# A nanobody against ribosomal protein bS20

A lone histidine sits on a helix of bS20, a protein of the small ribosomal subunit, here from Alphaproteobacteria. Its ring can donate or accept a hydrogen bond and also offers a flat face for packing. This study follows a nanobody (VHH) directed at the surface around it. Structures and effects on binding are all predicted by computation, and none has been measured.

Target sequence: MANIASAKKRIRSSNKRTAINKNRISAMRTYVKNVEEAISKGKKKEAVEALRLSESHMMVSASKGKANKKAMSRKVSRLNKRIKEIKN

Starting nanobody: QVQLQESGGGLVQAGGSLRLSCAASGRTSSIKSMGWYRQAPGKERELVATISKSGFAMYADSVRGRFTIARDNAKNTVYLQMNSLNPEDTAVYYCNALVYDPRRGQYELYWGQGTQVTVSS

Predicted structure:
Amino acid sequence: MANIASAKKRIRSSNKRTAINKNRISAMRTYVKNVEEAISKGKKKEAVEALRLSESHMMVSASKGKANKKAMSRKVSRLNKRIKEIKN
Amino acid sequence: QVQLQESGGGLVQAGGSLRLSCAASGRTSSIKSMGWYRQAPGKERELVATISKSGFAMYADSVRGRFTIARDNAKNTVYLQMNSLNPEDTAVYYCNALVYDPRRGQYELYWGQGTQVTVSS
């Protein structure tokens, strides 16, 4: 009985962490999509503001892992380069 | 430390409108952005809208054109105006705040306790 209860507790904790990670991934997709849409419409000022806000939220997620931090930094750098190429 | 209190949820018929409020208290000067997430039964919590301190807003595709987020910096309050509601908008709506902690050099998220929105057909 004690071993079964301990296993159930561990399963619930793992499920909670997985749900939190899915929420962060979904939000990051929304942030990136908003930046990409502003870029495709040529709205440089909006793209800059969208990237600035998105980067702040990505920093929360990146604090959990070094690999995620590098991947997010690369994505931010690529988006920023595209923003700079917008004429205005 | 930041505390968030949501209000304005309730029952509304499809096509109707509701306005949610979220008041922040505590160390509110460190808030960089505030926003709304929602969680329907059996689904993951998803981003609805977020607004920066400067007033720049971003929206999920599912709510763009129907929902408007606004911020009153003097009251440290954000509002979510929800128009043209449909049953798929039924969820618990959570306010959040993104806060920068200069002592740790890190961003942190704070969450409210949630307010129920129910849209009947």
């Amino acid at each position: 009985m004690a071993n079964i209860a301990s296993a159930k507790k561990r399963i619930r904790s793992s499920n909670k962490r997985t749900a939190i990670n899915k929420n962060r991934i979904s939000a990051m997709r929304t942030y990136v999509k908003n930046v990409e849409e502003a870029i495709s419409k040529g709205k440089k000022k909006e793209a800059v503001e969208a990237l600035r806000l998105s980067e702040s939220h990505m920093m929360v997620s990146a604090s959990k892992g070094k690999a995620n931090k590098k991947a997010m930094s690369r994505k931010v750098s690529r988006l920023n380069k595209r923003i700079k190429e917008i004429k205005n | 430390q930041v505390q968030l209190q949501e209000s304005g949820g309730g029952l509304v018929q499809a096509g109707g409108s509701l306005r949610l409020s979220c008041a922040a208290s505590g160390r509110t000067s460190s808030i960089k952005s505030m926003g709304w997430y929602r969680q329907a039964p059996g689904k993951e919590r998803e981003l609805v809208a977020t607004i920066s301190k400067s007033g720049f807003a971003m929206y999920a595709d599912s709510v763009r054109g129907r929902f408007t987020i606004a911020r009153d910096n003097a009251k440290n309050t954000v509002y979510l105006q929800m128009n043209s509601l449909n049953p798929e908008d039924t969820a618990v709506y959570y306010c959040n705040a993104l806060v920068y902690d200069p002592r740790r050099g890190q961003y942190e998220l704070y969450w409210g306790q949630g307010t129920q929105v129910t849209v009947s057909s």

Residues are numbered sequentially along each chain, without an antibody numbering scheme. In the starting model the histidine, target H57, meets binder S33 in CDR1 and L98 in CDR3. CDR2 lies against target Y31, N34, E46, E49, A50 and L53, while framework residues D61 and R64 form salt bridges with target K33 and E37. Each mutant is compared with its parent, the best design up to that point.

## S33L

The S33L variant's predicted affinity for the target decreases. In the parent, this CDR1 serine makes a hydrogen bond to target H57. Leucine has no hydroxyl and needs more room, and either difference could be responsible, but the mutant cannot be placed on the target reliably enough to tell. The starting design remains the parent.

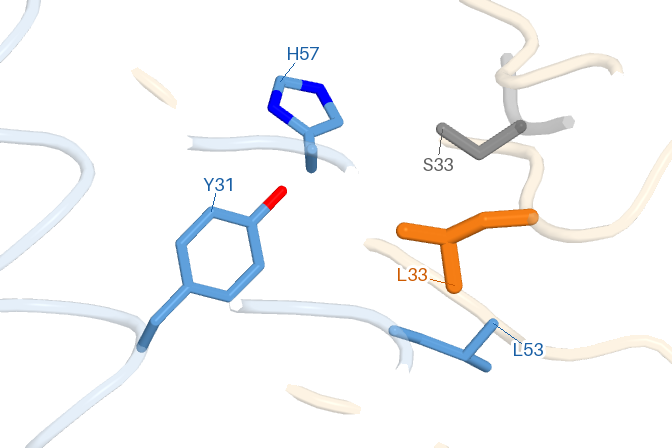
S33L is shown with the old side chain in gray, the new one in orange, and target Y31, L53 and H57 in blue. Throughout, dashed lines are the polar contacts of just the one model drawn; the discussion ignores those that don't recur across predictions.

## F56L+Y59W+P102S+R104P

The F56L+Y59W+P102S+R104P change seems to help predicted binding. In CDR2, leucine 56 rests against target E46, E49 and A50, as phenylalanine did, and tryptophan 59 keeps the backbone hydrogen bond to target N34. CDR3 positions 102 and 104 make no lasting contact before or after.

Nearby, binder S54 gains a hydrogen bond to target E49, binder S33 replaces S52 against target L53, and binder Y107 loses touch with target M59. The benefit may come from this small resettling, although no single mutation can be credited. All four are carried forward.

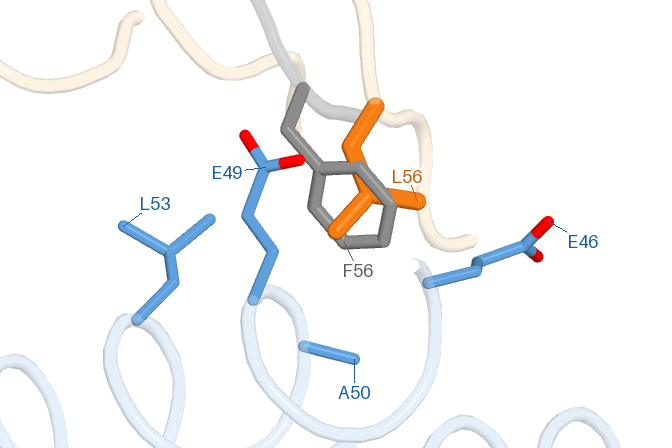
F56L is shown beside target E46, E49, A50 and L53.

## L98Q

The L98Q mutant is expected to bind far less avidly than the parent. This CDR3 leucine lies against target S56 and H57, and with glutamine in its place no convincing complex emerges. An amide is costly to bury without hydrogen-bonding partners, so the site probably prefers a hydrocarbon side chain. L98 stays.

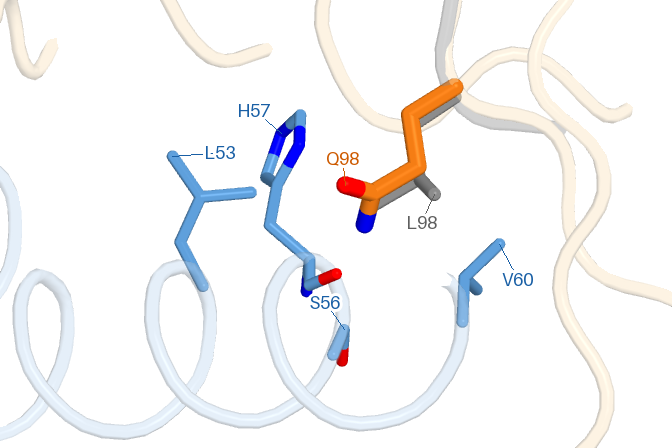
L98Q is laid onto the parent's pose, with target L53, S56, H57 and V60.

## L56N

The L56N variant's computed affinity falls. Asparagine forms a hydrogen bond to target E49 but gives up the leucine's packing against target E46, E49 and A50. Although the patch is acidic, the glutamate methylenes and the alanine methyl make a nonpolar surface, and covering it appears to be worth more than the new bond. The parent keeps L56.

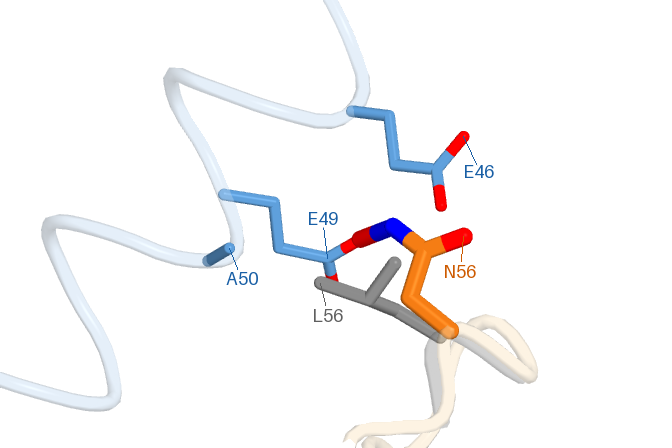
L56N is shown with target E46, E49 and A50.

## T50D

The T50D change seems to help in the model. Threonine at this CDR2 position only grazes target Y31. Aspartate packs against that tyrosine and forms hydrogen bonds to both it and target H57, while binder Y37 gives up its own bond to the tyrosine. Farther away, binder E44 gains contact with target A19.

A carboxylate is a good acceptor for a phenolic hydroxyl or an imidazole NH, which plausibly explains the gain. D50 joins the parent.

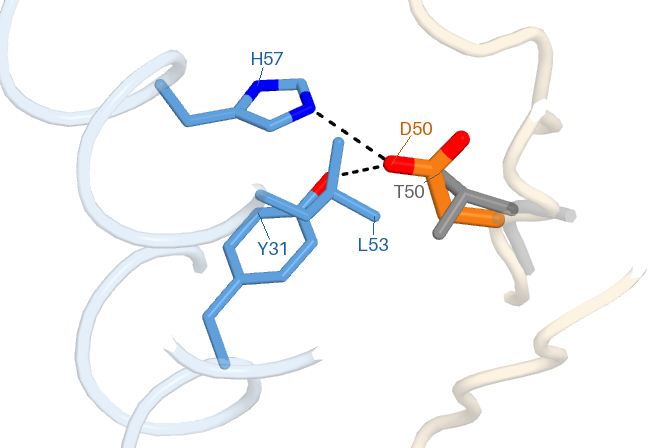
T50D is shown among target Y31, L53 and H57.

## S33L in the D50 background

The S33L mutant is now predicted to bind more avidly than its parent. Leucine keeps the serine's contact with target L53 and loses its hydrogen bond to target H57. Binder D50 also lets go of the histidine, and binder M58 leaves target L53. In exchange, framework Y37 packs against target I25 and H57 and forms a hydrogen bond to the latter.

The same mutation thus has opposite effects in two backgrounds. A nonpolar partner for target L53 may pay off only when other residues can satisfy the histidine. The two parents differ at five positions, however, so the reversal cannot be assigned to D50 alone. L33 is carried forward.

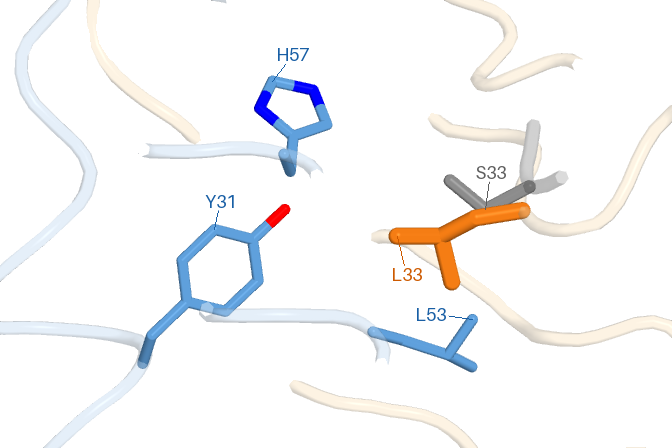
S33L is shown in the D50 background, with target Y31, L53 and H57.

## S52T+S54Y+N96K+L109T

The S52T+S54Y+N96K+L109T variant's predicted affinity drops sharply. In the parent, CDR2 serines 52 and 54 both form hydrogen bonds to target E49. In CDR3, N96 bonds to target H57, and L109 covers target H57, V60 and S61. The mutant has no dependable binding geometry. Crowding near the glutamate, a positive charge beside the histidine and a smaller nonpolar surface are all possible causes. None of the four is kept.

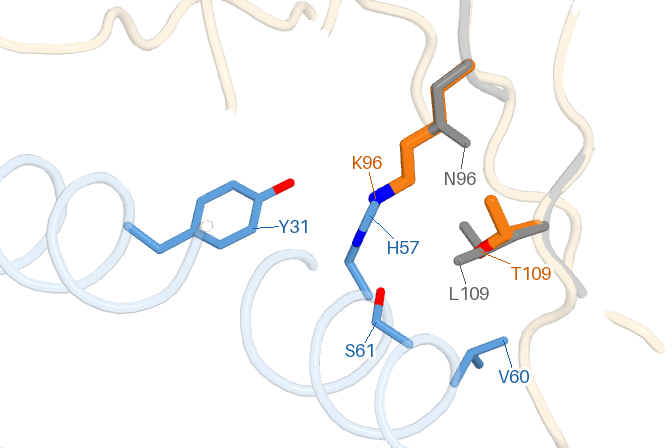
L109T and N96K are laid onto the parent's pose, with target Y31, H57, V60 and S61.

## D50T

The D50T change seems to hurt modelled binding badly. The restored threonine hardly reaches target Y31, so the aspartate's hydrogen bond and packing both disappear. The framework also loses contacts, Y37 with target I25 and A27, and E44 with target R24. Since D50 no longer bonds to target H57 in this parent, the reversion suggests that its hold on the tyrosine matters in its own right. D50 is retained.

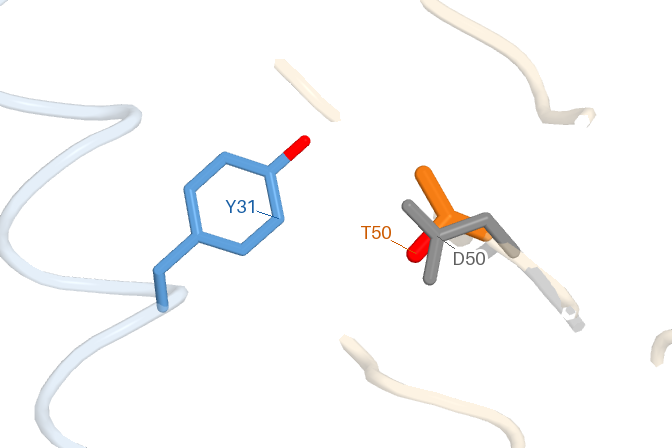
D50T is shown next to target Y31.

## W59N

The W59N mutant should, by prediction, bind much less avidly than the parent. The CDR2 tryptophan bonds to target N34 through its backbone, which asparagine could also do, yet the mutant finds no well-defined position on the target. The contacts do not explain this. Since both tyrosine and tryptophan support the bond, an aromatic ring may help hold the strand in place. W59 stays.

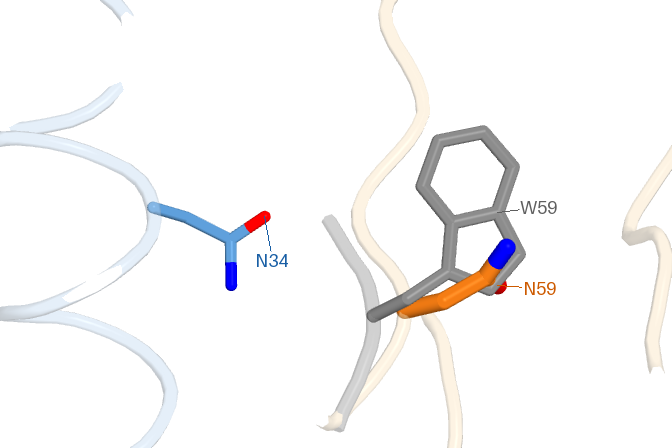
W59N is laid onto the parent's pose, beside target N34.

## D50P+S52R+L56K+L98I

The D50P+S52R+L56K+L98I variant's computed affinity decreases greatly. The mutations replace the side chains that bond to target Y31 and, from position 52, to target E49. They also put a charge at position 56 and alter the branching of the leucine against target S56 and H57. Arginine and lysine might look well matched to target E46 and E49, but no credible complex results, and the four effects cannot be separated. The parent is unchanged.

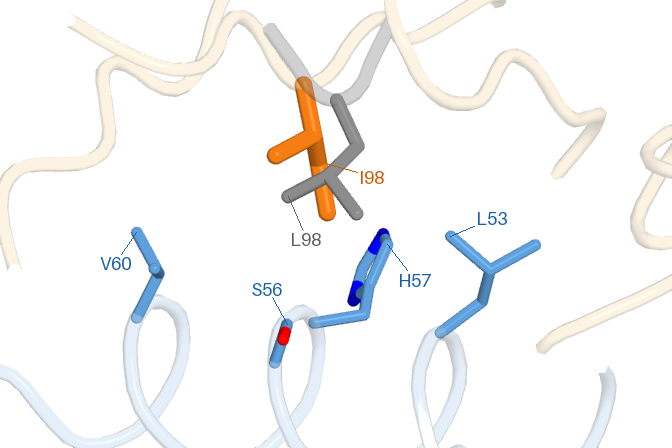
L98I is laid onto the parent's pose, with target L53, S56, H57 and V60.

## K32R+N96Y+Y107N+L109F

The K32R+N96Y+Y107N+L109F change seems to do serious harm to predicted binding. In the parent, K32 of CDR1 merely brushes target L53, Y107 of CDR3 rests on target S56, and binder N96 and L109 both meet target H57. Two new aromatic rings could crowd the histidine while the shorter residue at 107 sacrifices packing, but without a trustworthy model of the complex this is conjecture. The set is discarded.

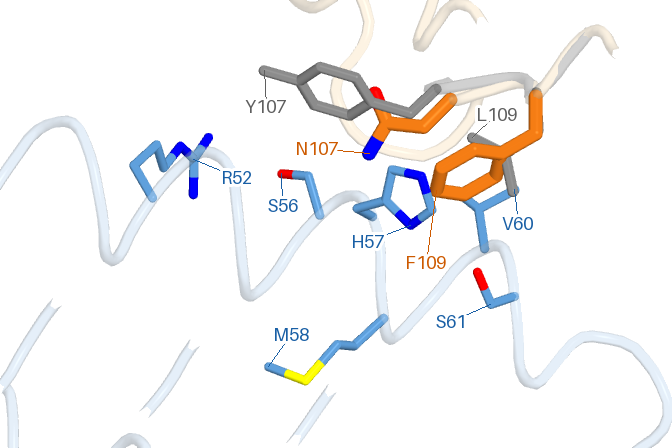
L109F and Y107N are laid onto the parent's pose, near target S56, H57, V60 and S61.

## E108M

The E108M mutant is expected to bind far less avidly than the parent. Either side chain at this CDR3 position only skims target V60, so local contacts offer no explanation. The differences lie in the framework: Y37 leaves target I25, E44 leaves target R24, and R45 loses its backbone hydrogen bond with that arginine while gaining contact with target N23. The effect is presumably indirect. E108 stays.

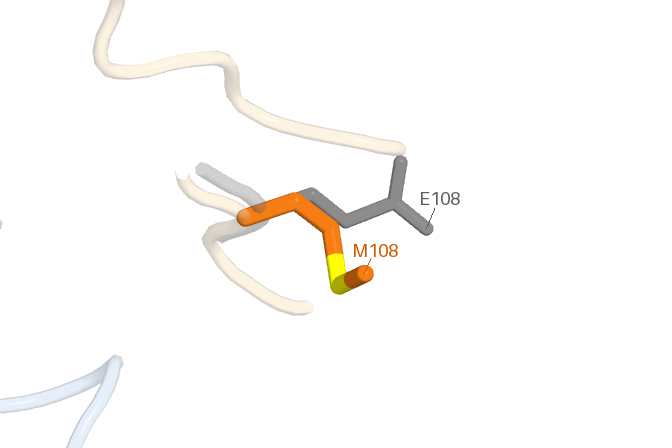
E108M is shown with the parent laid onto the mutant's pose, and no target residue is near enough to be drawn.

## M58L

The M58L variant's predicted affinity falls steeply. The binder's CDR2 methionine nestles among target Y31, N34 and A50, whereas the placement of the leucine mutant is uncertain. The two residues are similarly nonpolar, which points to shape: a flexible, unbranched chain may fit where a branched one cannot. The methionine is kept.

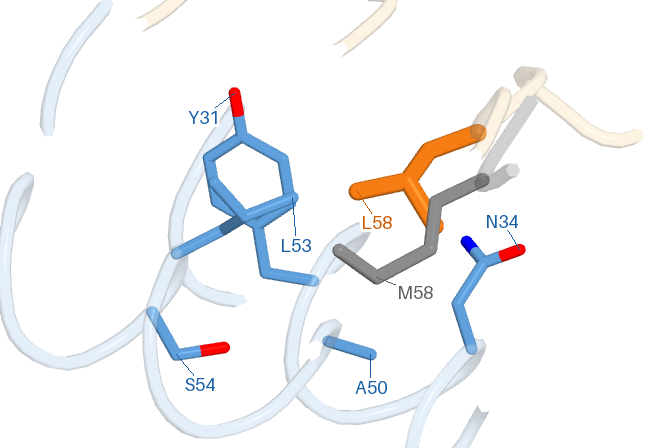
Binder M58L is shown among target Y31, N34, A50, L53 and S54.

## L109P

The L109P change seems to hurt severely in the model. Leucine spans target H57, V60 and S61, and the proline mutant yields no reliable arrangement of the two proteins. Proline has less reach, lacks a backbone NH and restricts the chain, so it may both remove packing and distort CDR3. L109 remains.

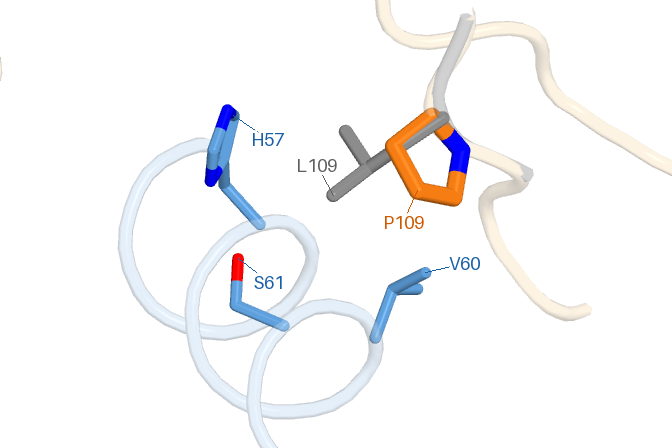
L109P is laid onto the parent's pose, with target H57, V60 and S61.

## L56N in the L33 and D50 background

The L56N mutant is predicted to bind much less avidly than this parent. The modelled nanobody adopts a different pose: position 56 leaves target E46, E49 and A50, and the asparagine instead touches target I20 and forms hydrogen bonds with target R24. These contacts apparently fail to make up for the original arrangement. Leucine is preferred in both backgrounds and is retained.

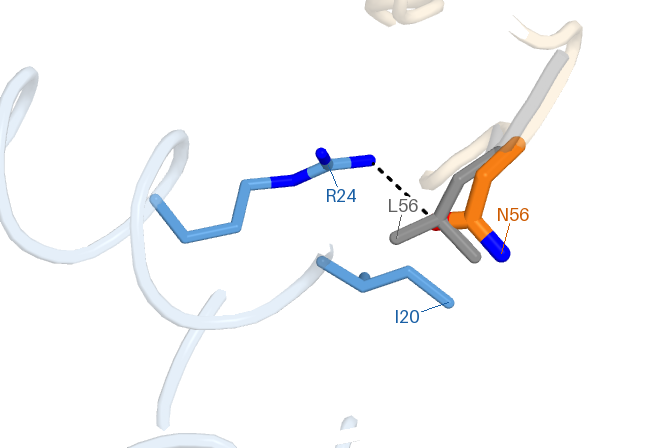
L56N is shown with the parent laid onto the mutant's pose, beside target I20 and R24.

## L33F+L56V+L98A+Y107R

The L33F+L56V+L98A+Y107R variant's computed affinity is greatly reduced. The mutations enlarge the side chain facing target L53, shorten the leucines against target A50 and H57, and replace the ring on target S56 with a charged group. No clear binding mode is found. Overfilling one site while underfilling others is a reasonable explanation, though no single mutation can be blamed. The parent stands.

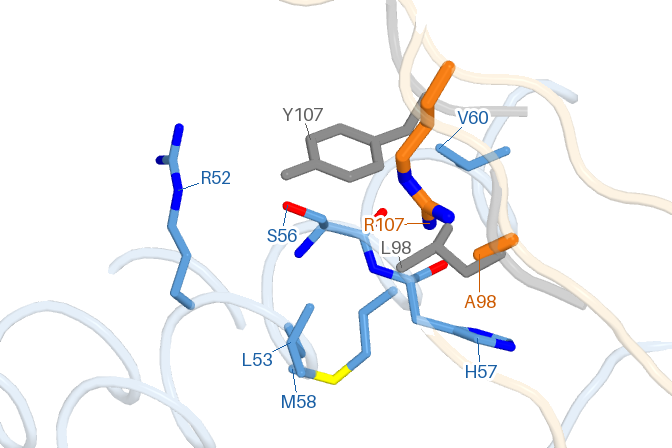
Y107R and L98A are laid onto the parent's pose, near target R52, L53, S56, H57 and V60.

## The resulting design

The best design is S33L+T50D+F56L+Y59W+P102S+R104P. It is predicted to bind far better than the starting nanobody, and its interface is modelled with moderate confidence.

Final nanobody: QVQLQESGGGLVQAGGSLRLSCAASGRTSSIKLMGWYRQAPGKERELVADISKSGLAMWADSVRGRFTIARDNAKNTVYLQMNSLNPEDTAVYYCNALVYDSRPGQYELYWGQGTQVTVSS

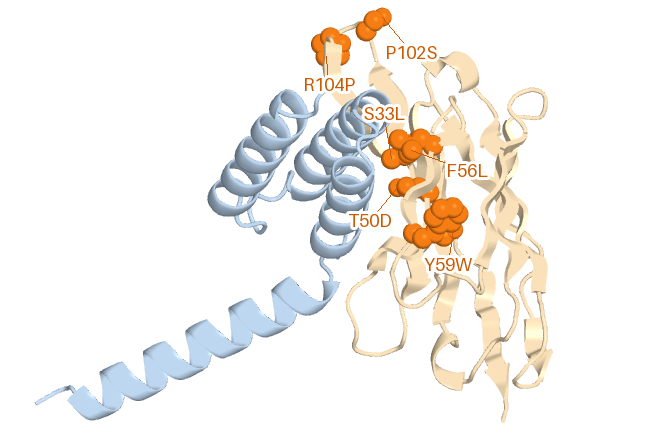
The whole complex is shown with the target in pale blue, the binder in pale orange, and side chains that differ from the start as orange spheres.

## What bS20 asks of a binder

The predictions favor hydrogen-bonding partners for target Y31 and H57, surrounded by closely fitted nonpolar side chains. Binder D50 serves the tyrosine, while Y37 and N96 serve the histidine, which is also flanked by binder leucines 98 and 109. Methionine suits binder position 58, and leucine at 56 does better than asparagine despite the acidic surroundings. Leucine at 33, against target L53, is favored only in the later background that includes D50.

Around this center, the favored design keeps binder serines 52 and 54 on target E49, an aromatic residue at 59 and glutamate at 108. Its framework supplies backbone hydrogen bonds to target R24 and S26 and salt bridges to target K33 and E37.

The predictions disfavor amides at binder positions 56, 59 and 98, threonine at 50, leucine at 58, methionine at 108 and proline at 109. They also argue for caution in replacing several interface side chains at once, and for judging each mutation in the background where it will be used.